The target is a polymerase beta nucleotidyltransferase domain-containing protein from Campylobacterota.

Target sequence: MRLQRSEIDIIKSTLHEIIDDAKIFLFGSRTDDTKKGGDIDLFVQTRKSITLKDELKILSRMELRGIGRKIDLIIQTPQTPPQKLFETILKEGILL

Starting nanobody, numbered sequentially along the chain: EVQLVESGGGLVQAGGSLRLSCVASGIDNIFILMAWYRQPPGNERDWVATISRFGTDYADSVKGRFTVSRDNAKNTLYLQMNSLEPEDTATYYCWDFLYRIWGQGTLVTVSS

Every structure and every effect on binding described here comes from computation, not from experiment.

## Candidate 1: F54W

With F54W in CDR2, the nanobody is predicted to bind much more tightly. The phenylalanine lay against the target's F27 and G28. Tryptophan keeps F27, reaches D41 and L85, and forms a hydrogen bond with D41. Its larger ring and NH donor plausibly suit this mix of hydrophobic and acidic groups. Although the binder's D57 loses its salt bridge to target K84, this becomes the current lead.

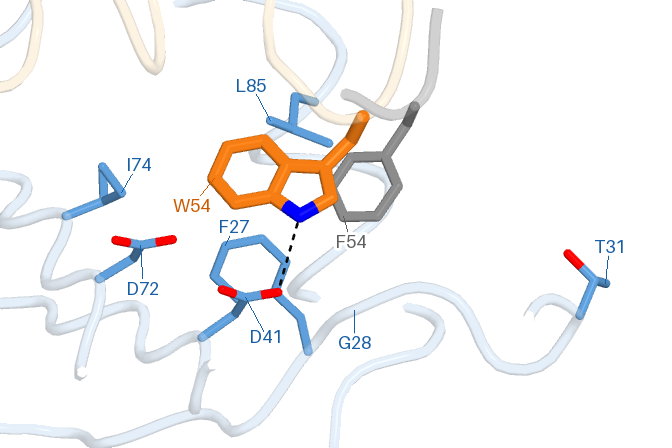
F54W near target F27, D41 and L85, with the old side chain gray, the new one orange and target residues blue. Only one of the repeated predictions is pictured each time, with dashes for its possible hydrogen bonds; a bond that most other predictions lack is treated as absent in the text.

## Candidate 2: F97V

The CDR3 mutation F97V makes predicted binding much weaker. The phenylalanine rested against the target's T80, Q83 and F86, and valine is probably too short to span that surface. The variant cannot be placed reliably on the target, so its own contacts are unknown.

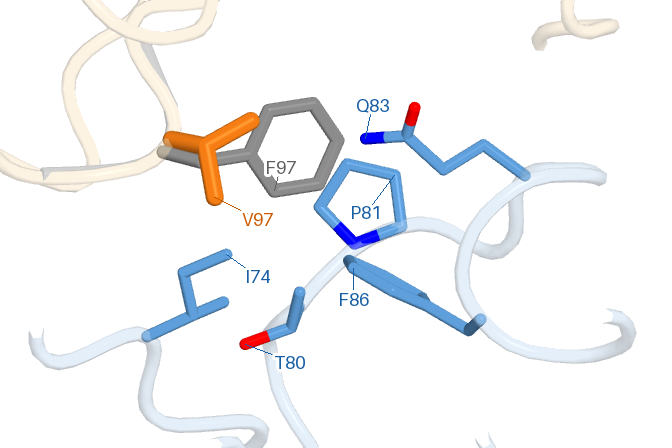
F97V beside target T80, Q83 and F86.

## Candidate 3: I32L

I32L, in CDR1, is predicted to tighten binding. Isoleucine only grazed the target's K70, D72 and I74, whereas leucine settles against D72. Moving the branch point away from the backbone may give a closer fit at the same size. The current lead now carries F54W and I32L.

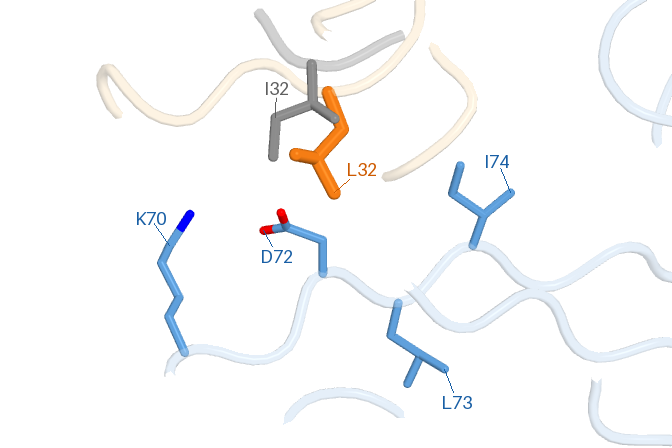
I32L with target K70, D72 and I74.

## Candidate 4: T50Y, D57Q and R100S

Combining T50Y and D57Q in CDR2 with R100S in CDR3 gives a design predicted to bind much more weakly. In the current lead, T50 hydrogen-bonds to target Q83, D57 touches K84, and R100 forms a salt bridge with E55. Crowding by tyrosine or loss of the positive charge could be responsible, but no dependable model of the complex emerges, and the three effects cannot be separated.

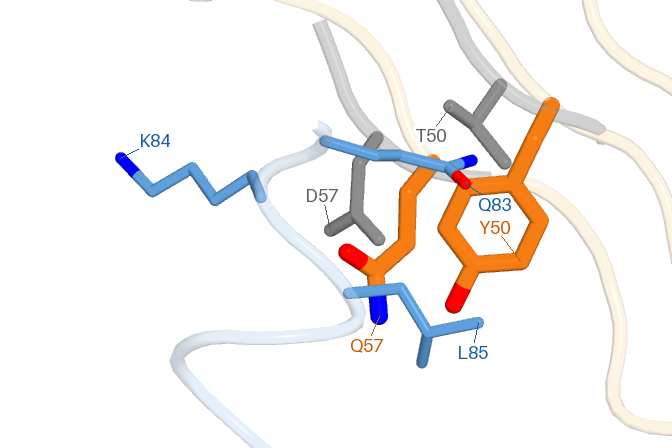
T50Y and D57Q near target Q83, K84 and L85.

## Candidate 5: R100N

A nanobody carrying R100N is predicted to bind more weakly. Arginine paired with the target's E55, while the shorter, neutral asparagine finds no lasting partner. The missing salt bridge is the likely cause, though the binder's L33 also slips from target I74 and L85 toward Q83.

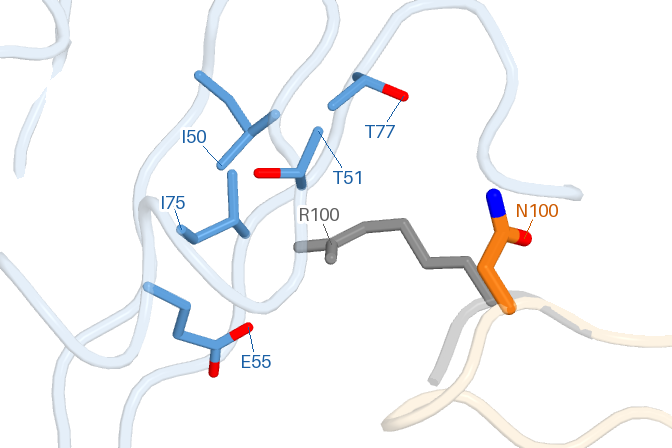
R100N near target I50 and E55.

## Candidate 6: S52T

Predicted binding is much weaker with S52T in CDR2. Both serine and threonine merely brush the target's L85, so the direct contact explains little. Elsewhere, the binder's W54 loses its hydrogen bond to D41 and its contact with D72, and L33 leaves target F86. The extra methyl group may disturb the loop that positions W54.

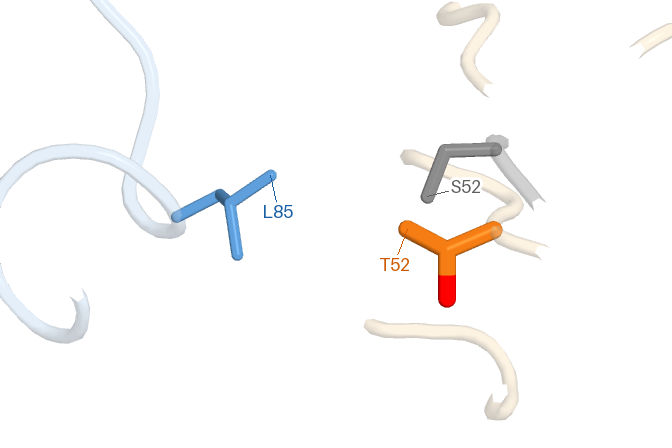
S52T next to target L85.

## Candidate 7: D57Q

On its own, D57Q leaves predicted binding essentially unchanged. Glutamine keeps the aspartate's contact with target K84 and adds L85. A negative charge thus seems dispensable here, and this mutation alone does not account for candidate 4. The current lead keeps D57.

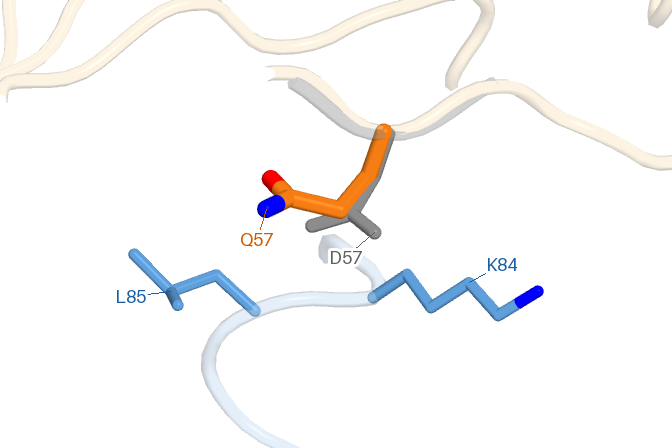
D57Q alongside target K84 and L85.

## Candidate 8: D57G, F97R and L98F

With D57G in CDR2 and F97R and L98F in CDR3, the design is predicted to bind much more weakly. Glycine gives up target K84. R97 trades the phenylalanine's T80, Q83 and F86 contacts for a salt bridge to E55, contact with I74 and a hydrogen bond to the I75 backbone. F98 keeps target L52 and adds L56, while the binder's L33 loses I74 and F86. The new interactions apparently fail to offset the losses, but no single mutation can be blamed.

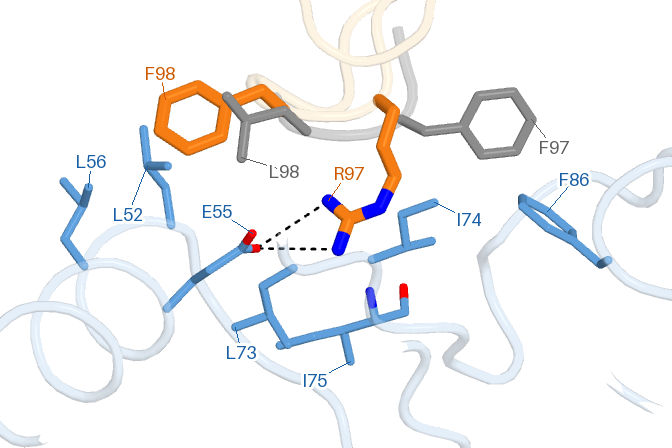
F97R and L98F among target L52, E55, L56, I74 and I75.

## Candidate 9: L32F

L32F makes no appreciable difference to predicted binding. The ring retains leucine's contact with target D72 and extends along the strand to L73 and I74. There appears to be room for a larger side chain but no reward for it, and L32 stays.

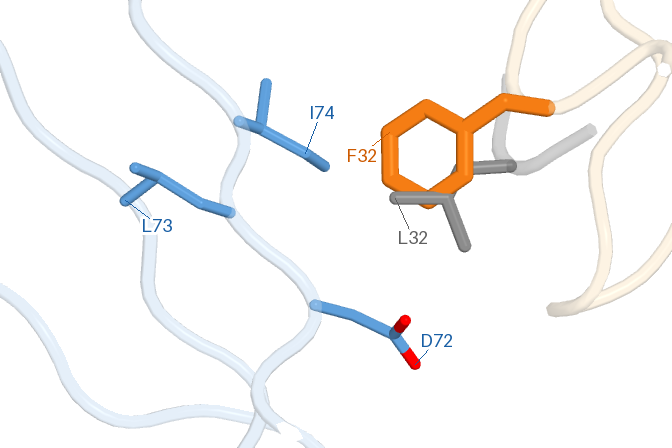
L32F against target D72, L73 and I74.

## Candidate 10: L32I, S52L and R53K

Reverting CDR1 with L32I while adding S52L and R53K in CDR2 yields much weaker predicted binding. I32 still meets target D72, and K53 adds D41 to the arginine's salt bridges with D39 and D72. L52 loses the serine's faint contact with target L85. As with S52T, the binder's W54 loses its D41 hydrogen bond and D72 contact, and L33 loses F86. That repeat casts suspicion on position 52, although the reversion may contribute.

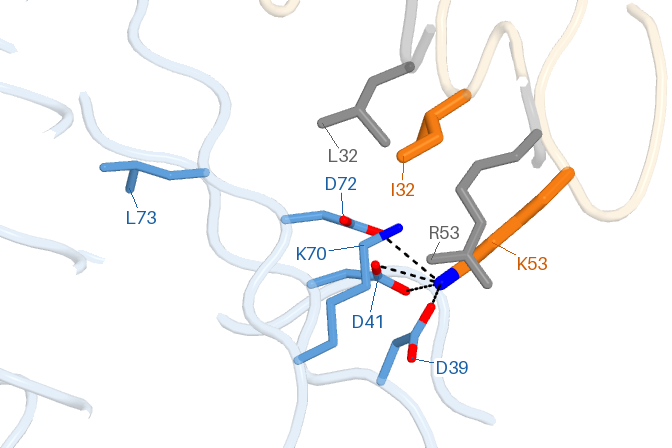
R53K and L32I near target D39, D41 and D72.

## Candidate 11: S52D

The S52D variant is predicted to bind much more weakly. Serine had only a light contact with target L85, and the aspartate version has no trustworthy bound structure to inspect. Since branched polar, hydrophobic and acidic replacements all accompany large losses, serine's small size may be what matters.

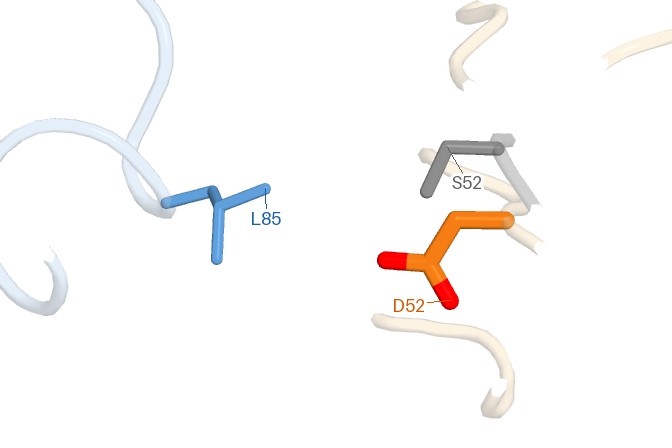
S52D close to target L85.

## Candidate 12: I30P, L33Y and R100L

Together, I30P and L33Y in CDR1 and R100L in CDR3 greatly weaken predicted binding. I30 had no persistent target contact, L33 nestled among target I74, L85 and F86, and R100 paired with E55. Proline could distort the loop, tyrosine could crowd the hydrophobic patch, and leucine cannot form a salt bridge. With the variant's placement uncertain, these explanations remain conjecture.

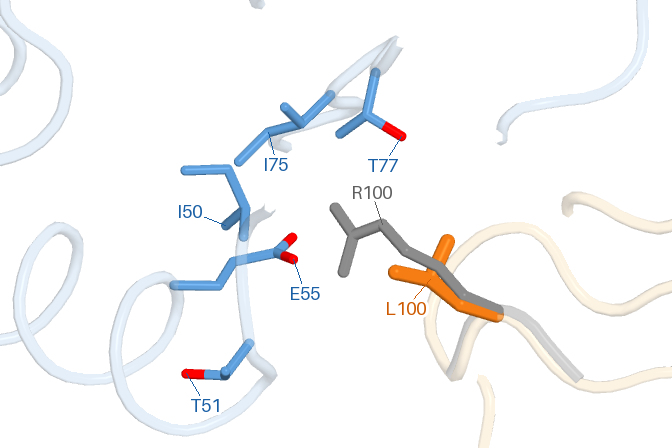
R100L near target E55, with the variant overlaid on the earlier design's pose.

## Candidate 13: R53K

Tested alone, R53K is predicted to bind more tightly. Lysine preserves the arginine's salt bridges to target D39 and D72, adds one to D41, and lies against D72. Its compact charged tip may fit this acidic cluster better than arginine's broad one. The loss in candidate 10 therefore probably arose from the other mutations, and R53K joins the current lead.

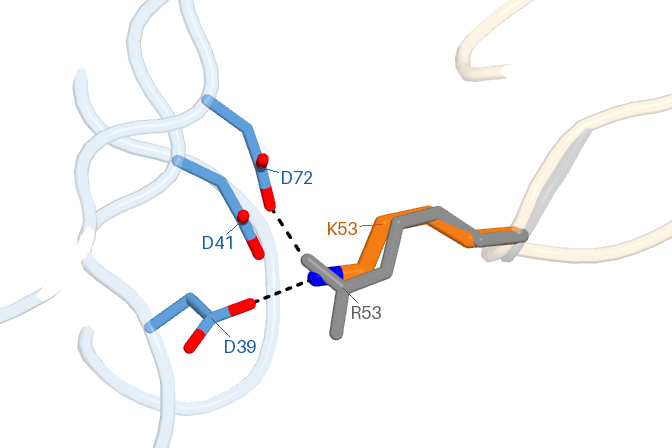
R53K at target D39, D41 and D72.

## Candidate 14: L32V

Shortening the side chain with L32V weakens predicted binding. Leucine in the current lead touches target D72 and I74, but valine reaches only D72, and the binder's L33, T50 and W54 each lose a contact too. Both valine and isoleucine fare worse than leucine, which suggests that branching next to the backbone is unfavorable here.

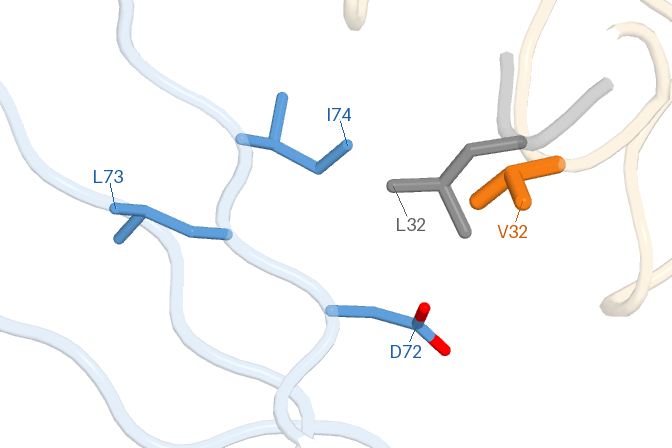
L32V beside target D72 and I74.

## Candidate 15: L98M

With L98M in CDR3, the nanobody is predicted to bind about as tightly as before. Leucine skims the target's E55, and methionine skims both L52 and E55. Neither seems to engage enough surface to matter, and the mutation is not kept.

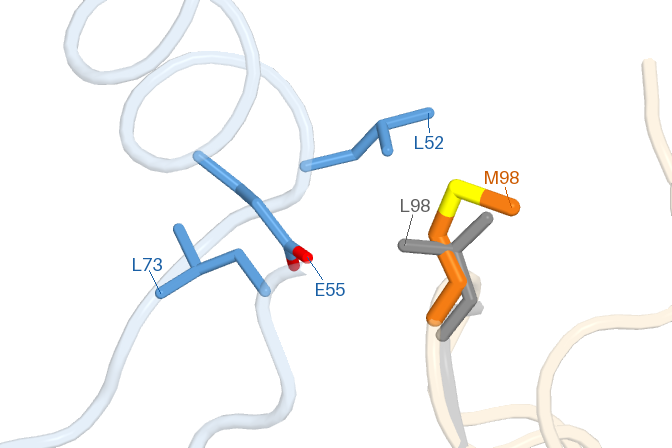
L98M near target L52 and E55.

## Candidate 16: D57N, F97Y and L98R

A design with D57N in CDR2 and F97Y and L98R in CDR3 is predicted to bind more tightly. Y97 exchanges the phenylalanine's contacts with target T80, P81, Q83 and F86 for E55 and I74, hydrogen-bonding to E55 and the I75 backbone. N57 loosens the contact with target K84 and grazes L85, while R98 moves from the edge of E55 to that of L52 and L56. Elsewhere, the binder's L33 and W54 lose L85, and K53 loses its D41 salt bridge and approaches the like-charged K70.

Tyrosine may help by offering polar bonds while retaining an aromatic ring. However, R97 reached the same partners in candidate 8, and nothing isolates F97Y, so the gain belongs to the trio. All three are kept.

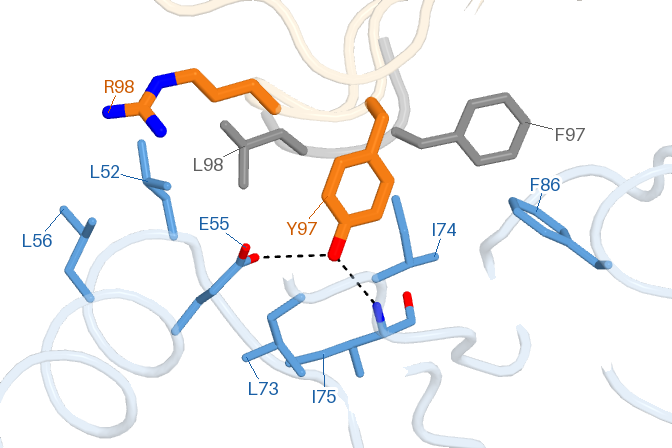
F97Y and L98R among target L52, E55, L56, I74 and I75.

## The final design and the target's preferences

Candidate 16 is the best design overall. It carries I32L, R53K, F54W, D57N, F97Y and L98R, has a confidently modelled interface, and is predicted to bind much more tightly than the starting nanobody.

Final sequence: EVQLVESGGGLVQAGGSLRLSCVASGIDNIFLLMAWYRQPPGNERDWVATISKWGTNYADSVKGRFTVSRDNAKNTLYLQMNSLEPEDTATYYCWDYRYRIWGQGTLVTVSS

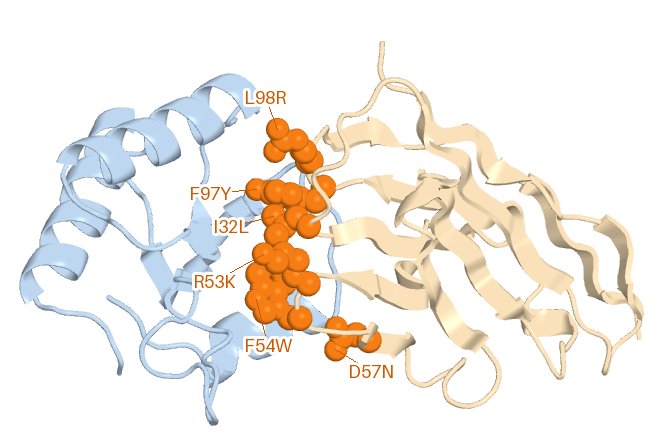
The final complex, with the target pale blue, the binder pale orange and side chains that differ from the start as orange spheres.

The predictions favor a binder that meets the target's acidic groups while covering the hydrophobic surface beside them. In CDR2, that means lysine at 53 for target D39 and D72, and tryptophan at 54 for F27 and D41, supported by a small serine at 52. In CDR1, leucine or phenylalanine at 32 suits target D72 and I74. In CDR3, the preferred designs have an aromatic ring at 97 and arginine at 100 to pair with target E55.

The binder's Y37, W47, W95 and W102 cover the target's P81 to K84 stretch, with L33 against F86, T50 bonded to Q83 and Y99 against L52, though none of these was varied alone. Positions 57 and 98 appear more tolerant. The predictions argue against enlarging S52, putting valine or isoleucine at 32, shrinking the ring at 97 to valine, or removing the positive charge at 100.